The target is the bacterial enamine deaminase RidA.

Target sequence: MKKRHSIYVDGASHRAPIPAACRIGSLLVTGVINGNDPATGEFPDSLDEQCRLLFAQVRAIVEAAGGATADIIKMTVWLKDRNDKTALNREWLAMFPDPEDRPARHTPPGADLEGPRLIQADFMAVLGDGAQT

Starting binder sequence: NELIDRQIEELKAIRDKLFKEQRPVVAVAQVLDAKVDDAIEAGKNSANAPEAKKIIAATYKELEPPFDQIAGYSAMIEGVEKKIAALRALQ

Here is the predicted structure of the unmutated complex.
């Protein structure tokens, strides 16, 4: 019986054989999520755009696994510049507006993101039965 | 096509303006959200719980207008992004 379910999301450019996420039972764990444009693979110049694209990918991945953003239990977010919190918090508040119903969030210090990346993230989710890809 | 590229750049400028207008509304929401967080933490002490509940409820009500405004801007930005995507598909 197959235990792992690999999740692939259209529009992501993959140079390596790595799924966007993997699910075993109710547990979903993602790889690194970037703020690139899934249609072109390019990174927009602004953190506003990268945050919007990144959070759109968060939704796309959890939905591809058969879940919803309400199933997300933790996000880790790496920011190139900590002074650029407004765009991150815009998307965060939009996705998780109830302070009493939010996933855990960790923003590690000292992120040195390569090239045009202004933000990266990953997440974990606890899904219900019957999730599909 | 030079005409399509110019249209895309005009739409990007509109999107950038919408993000710029949205930012101060997000800042207001962030302050109010922090007030809710502080009240939740204070309410873990049972002596503070009744007052904390009042603050939380009042602050959620104050968050409704800025959340509505943020959502309105986000819907307009999404519309602009869809137009950009449609123009790129012509190239």

Every structure and every effect on binding described here is computed rather than measured.

The first design changes the binder's glutamate 78 to aspartate, and predicted affinity falls. Glu78, on helix 2, only grazes the target's Arg52, and the variant cannot be placed reliably, so the contacts do not explain the loss. The starting design is kept.

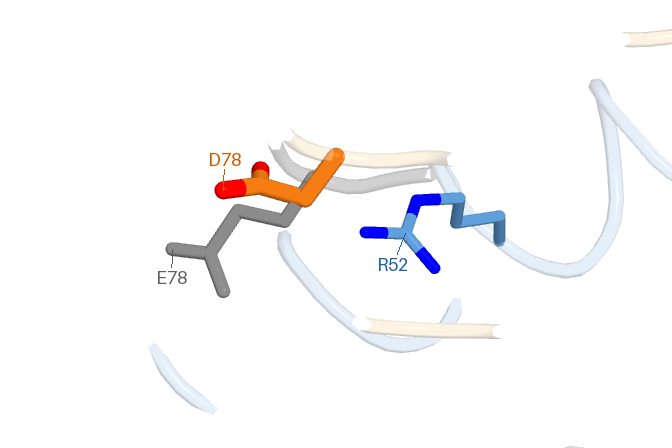
Glutamate 78 to aspartate beside target Arg52, with the old side chain gray, the new one orange and the target blue. Here and below, any dashes link polar atoms that lie close in one sampled model; a bond that most other predictions lack is treated as absent in the text.

Changing phenylalanine 19 to glutamine and arginine 88 to histidine gives a much lower predicted affinity. Phe19, on helix 1, had rested against target Asp48 and Arg90, while Arg88, on helix 2, formed a salt bridge with target Asp37. Losing either could matter, but the new complex is uncertain. Neither mutation is retained.

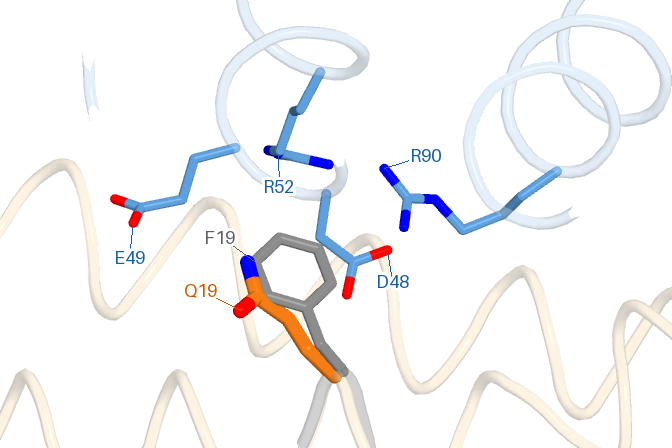
Phenylalanine 19 to glutamine, overlaid on the earlier pose, with target Asp48, Glu49, Arg52 and Arg90.

With isoleucine 40 changed to valine and phenylalanine 67 to tyrosine, the design is predicted to bind far worse. In the starting binder, which stays, Ile40 touches target Glu100 and Phe67 lies against target Leu93 and Pro97. A hydroxyl may suit that nonpolar patch poorly, though no dependable structure shows this.

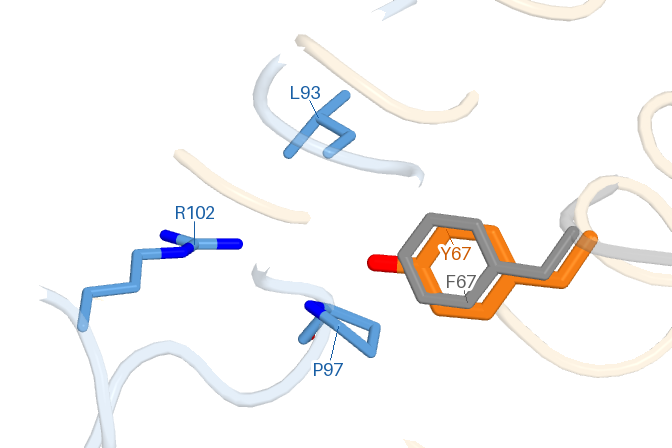
Phenylalanine 67 to tyrosine, overlaid on the earlier pose, with target Leu93, Pro97 and Arg102.

A design combining arginine 23 to histidine with glutamine 30 to valine comes out ahead in the prediction. On helix 1, His23 replaces a salt bridge to target Asp48 with a hydrogen bond and close packing, and still touches target Thr86. Val30 meets target Asn89, as glutamine did. Either compact side chain may fit more comfortably, and both are carried forward.

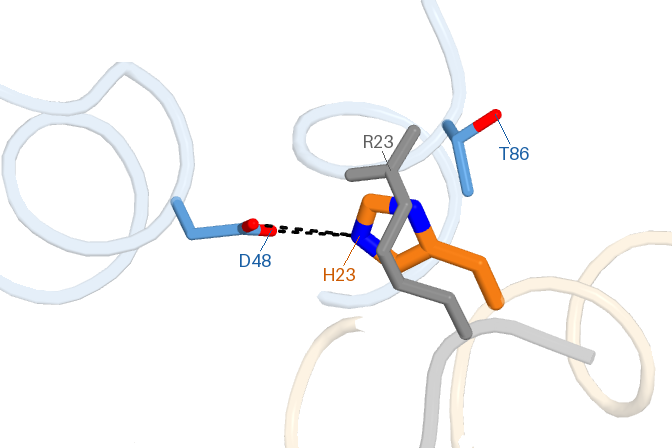
Arginine 23 to histidine, with target Asp48 and Thr86.

Mutating aspartate 33 to glutamine makes predicted affinity fall sharply from the best design so far. This helix 1 position still touches target Leu93, but its salt bridge with target Arg102 becomes a hydrogen bond. The negative charge appears to matter, and Asp33 stays.

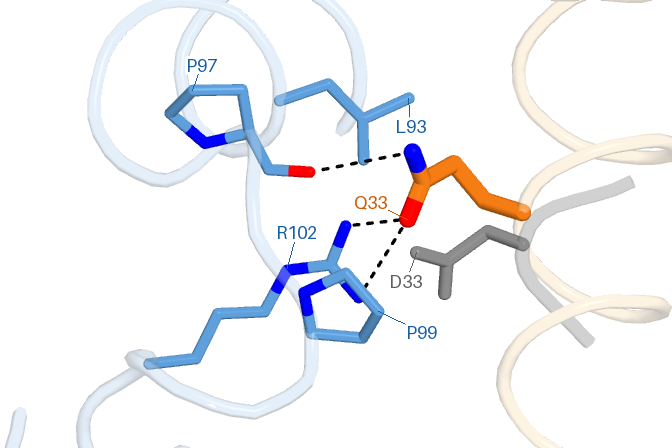
Aspartate 33 to glutamine, with target Leu93, Pro97, Pro99 and Arg102.

Phenylalanine 19 to serine is expected to give a much weaker binder. The ring had covered target Asp48, Glu49 and Arg90, and the variant has no reliable placement. Small, polar serine probably cannot reproduce packing against the carbon portions of those side chains, so Phe19 remains.

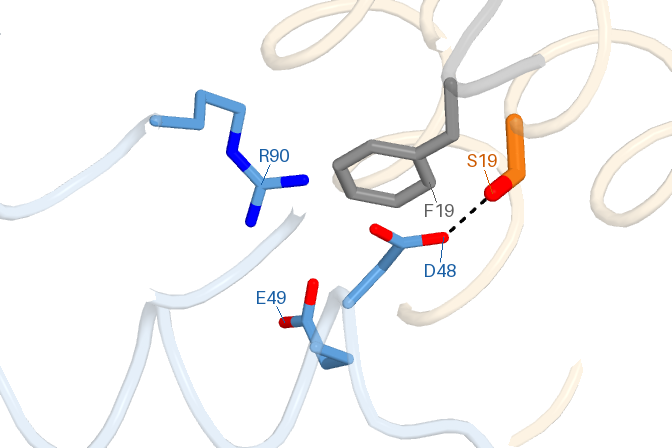
Phenylalanine 19 to serine, with target Asp48, Glu49 and Arg90.

Pairing phenylalanine 19 to glutamine with valine 30 to asparagine leaves the design far behind in the prediction. It removes the same ring along with the valine beside target Asn89, and its position on RidA is unclear. The serine result suggests that losing the ring could suffice. Both mutations are dropped.

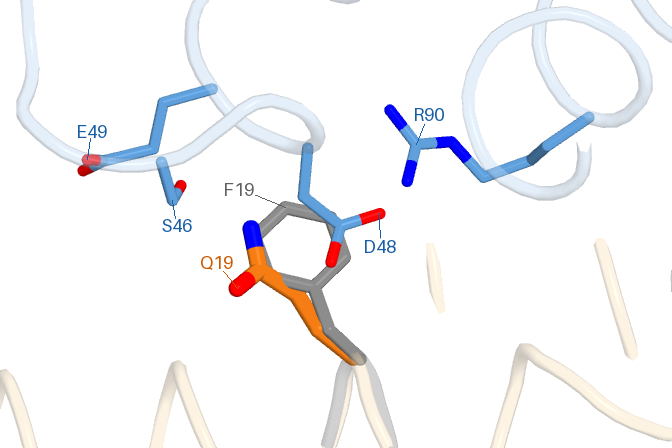
Phenylalanine 19 to glutamine, overlaid on the earlier pose, with target Ser46, Asp48, Glu49 and Arg90.

When alanine 29 changes to leucine, predicted affinity rises. Alanine scarcely reaches target Leu93 from helix 1, whereas leucine settles against it, plausibly burying more hydrophobic surface. Nearby, the binder's Phe19 shifts from target Arg90 to Arg52, and its Gln22 trades packing against Arg90 for a hydrogen bond. This becomes the best design so far.

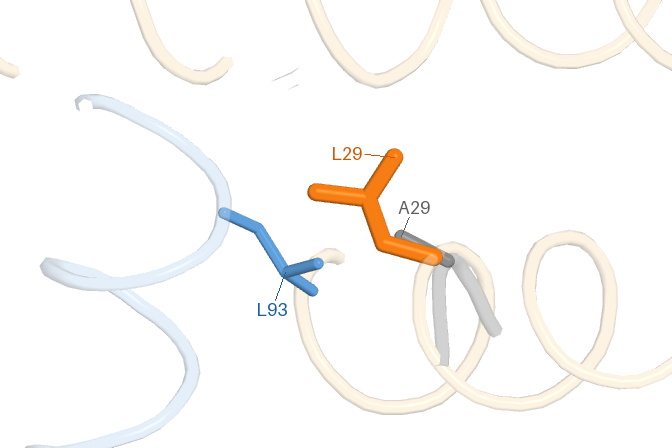
Alanine 29 to leucine, with target Leu93.

Leucine 29 to proline, together with aspartate 37 to glycine, is predicted to bind much worse. Pro29 still meets target Leu93, and Gly37 loses only a glancing contact with target Pro99, while the binder's Gln22 and Val26 also lose contacts. Proline and glycine both tend to destabilize helices, so helix 1 may suffer. Neither is kept.

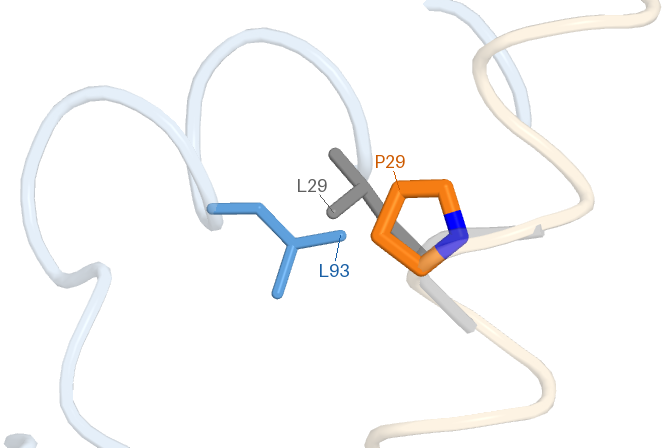
Leucine 29 to proline, with target Leu93.

The next design changes histidine 23 to arginine, glutamate 78 to aspartate and glutamate 81 to asparagine, and its predicted affinity is higher. Arg23 leaves target Asp48 for a salt bridge with Asp84. On helix 2, Asn81 hydrogen-bonds to target Glu49, probably relieving repulsion between glutamates. Asp78 takes over Glu81's salt bridge with target Arg52, which also gains hydrogen bonds from the binder's Ser74. Aspartate 78 fared worse on its own, so any benefit seems to depend on context. All three mutations are carried forward.

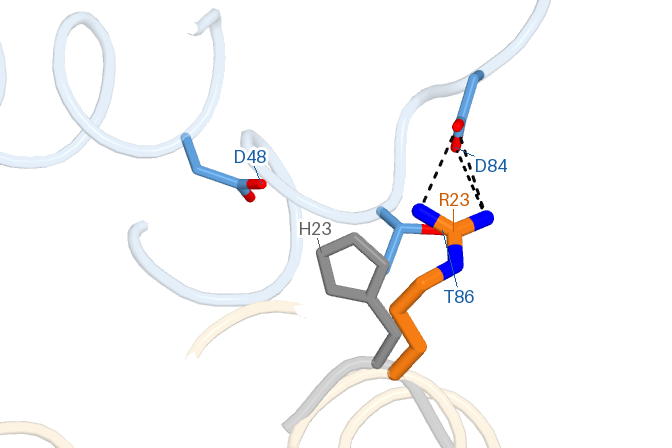
Histidine 23 to arginine, with target Asp48, Asp84 and Thr86.

Predicted affinity falls steeply on changing isoleucine 70 to phenylalanine. The ring presses from helix 2 against target Arg90 and Ala94, which isoleucine only brushed. However, the binder's Phe67 loses target Leu93, and its Tyr60 loses packing with Asp98 and a hydrogen bond to Glu100. The bulk may displace these residues, and Ile70 stays.

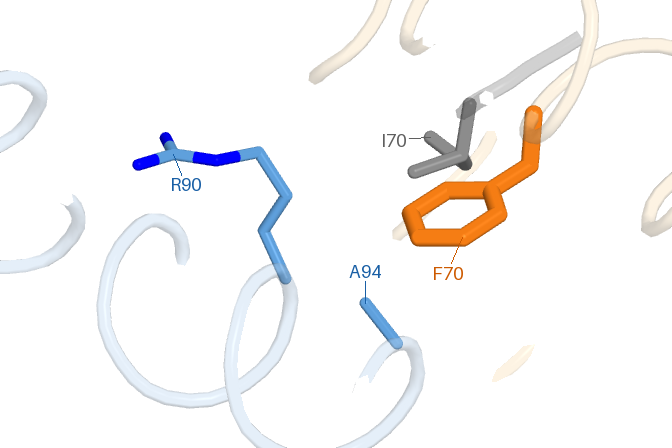
Isoleucine 70 to phenylalanine, with target Arg90 and Ala94.

A much weaker binder is expected from arginine 23 to alanine plus isoleucine 40 to tyrosine. Alanine cannot form the salt bridge to target Asp84, and tyrosine may crowd target Glu100. With no trustworthy model of the complex, both explanations are tentative. The pair is discarded.

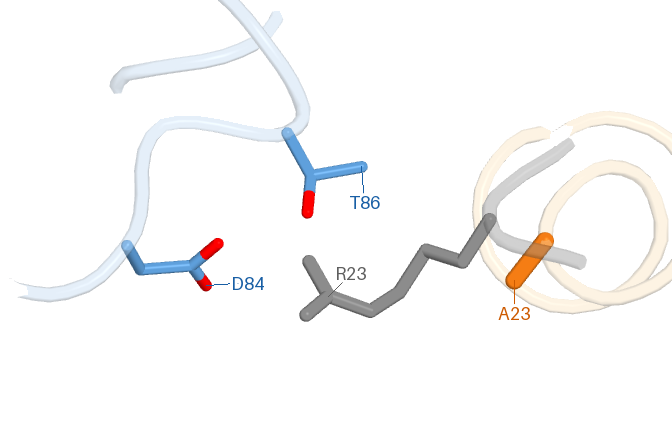
Arginine 23 to alanine, overlaid on the earlier pose, with target Asp84 and Thr86.

Arginine 23 to histidine with serine 74 to tryptophan comes out far behind in the prediction. His23 returns to target Asp48, while Trp74 exchanges serine's hydrogen bonds for packing across target Asp48, Glu49, Arg52 and Arg90. The binder's Phe19, Val26 and Leu29 lose target Arg90, Asn89 and Leu93, respectively. Since histidine was tolerated earlier, tryptophan's bulk is the likelier cause. Neither mutation is adopted.

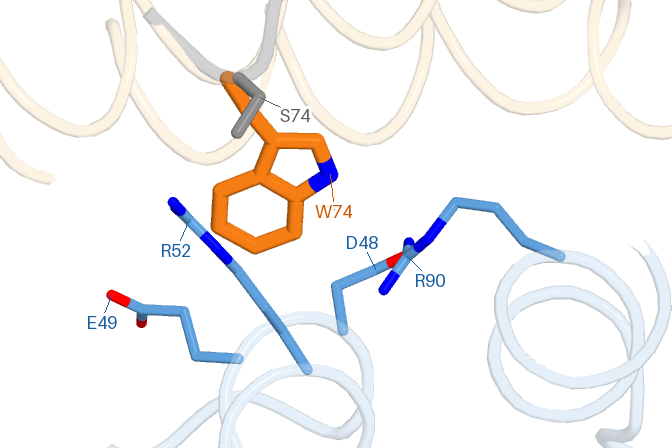
Serine 74 to tryptophan, with the old binder overlaid on the new pose beside target Asp48, Glu49, Arg52 and Arg90.

After changing arginine 15 to histidine and isoleucine 77 to lysine, predicted affinity is far lower. Arg15 had lain against target Glu49, and Ile77 against target Arg52. Lysine might repel that arginine, but the binding geometry is uncertain and neither mutation is isolated. The best design so far stands.

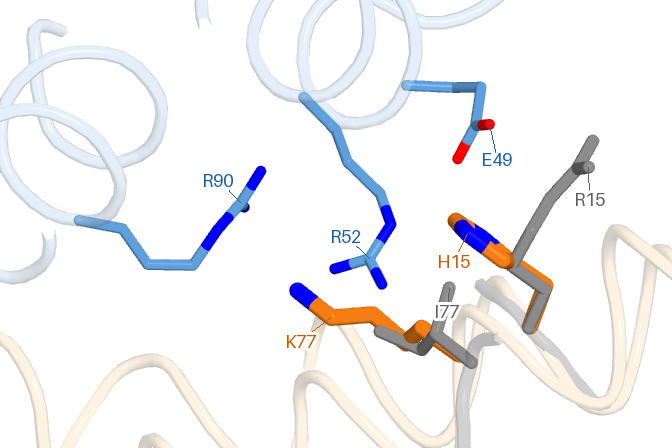
Arginine 15 to histidine and isoleucine 77 to lysine, overlaid on the earlier pose, with target Glu49, Arg52 and Arg90.

A design carrying aspartate 37 to glutamate, tyrosine 60 to arginine and asparagine 81 to arginine is predicted to bind far worse. Glu37 gains a salt bridge with target Arg102, and Arg60 pairs with target Asp98 and Glu100. Yet tyrosine's packing against that loop disappears, and Arg81 brings positive charge beside target Arg52. These costs may outweigh the new bridges, and the design is set aside.

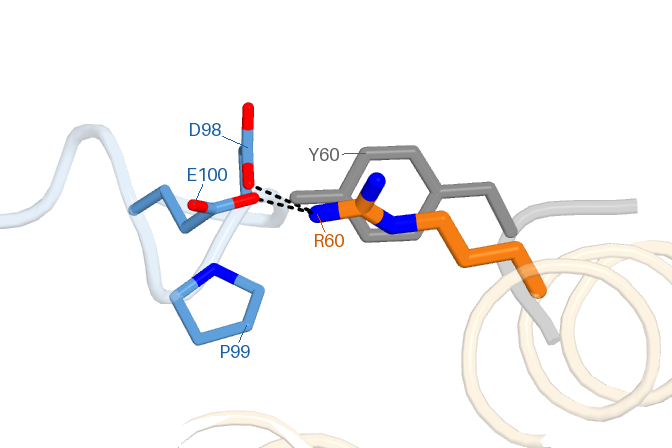
Tyrosine 60 to arginine, with target Asp98, Pro99 and Glu100.

Combining arginine 15 to leucine, phenylalanine 19 to tryptophan and isoleucine 40 to valine leaves predicted affinity about the same. Leu15 and Val40 preserve contact with target Glu49 and Glu100, respectively. Trp19 keeps the aromatic packing, reaches target Arg52 and hydrogen-bonds to Glu49, but the binder's Ser74 and Ile77 lose Arg52. Gains and losses may cancel, and the mutations are not retained.

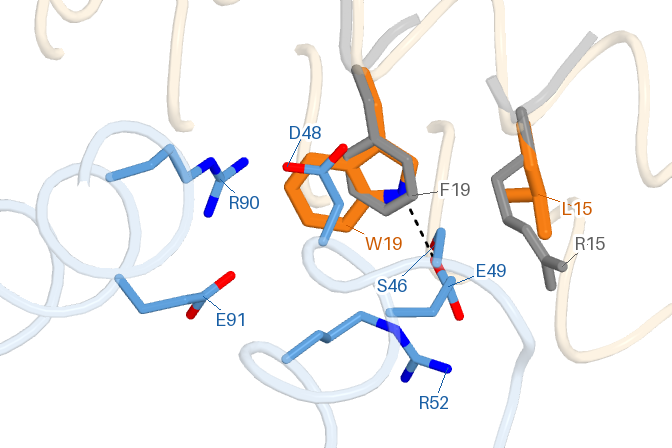
Phenylalanine 19 to tryptophan and arginine 15 to leucine, with target Asp48, Glu49, Arg52 and Arg90.

The best design overall differs from the start by Leu29, Val30, Asp78 and Asn81, and its predicted affinity is much higher.

Final binder sequence: NELIDRQIEELKAIRDKLFKEQRPVVAVLVVLDAKVDDAIEAGKNSANAPEAKKIIAATYKELEPPFDQIAGYSAMIDGVNKKIAALRALQ

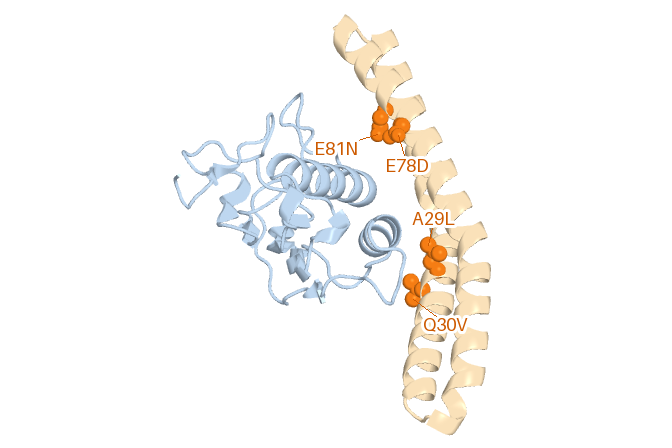
The final complex, with the target pale blue, the binder pale orange and side chains that differ from the start as orange spheres.

On the binder's helix 1, the predictions favor an aromatic residue at 19 against target Asp48, Glu49 and Arg90, leucine at 29 against Leu93, and a negative charge at 33 facing Arg102. Position 23 accommodates arginine or histidine near the target's aspartates, and valine is acceptable at 30.

On helix 2, the favored design holds Tyr60 and Phe67 against the target's Pro97 to Glu100 loop, surrounds target Arg52 with Ser74, Ile77 and Asp78, and offers neutral Asn81 to target Glu49, though these preferences rest on combined mutations. The predictions argue against small or polar replacements for the ring at 19 and extra bulk at 70. Less directly, they also disfavor bulk at 74, positive charges near target Arg52, and proline or glycine within helix 1.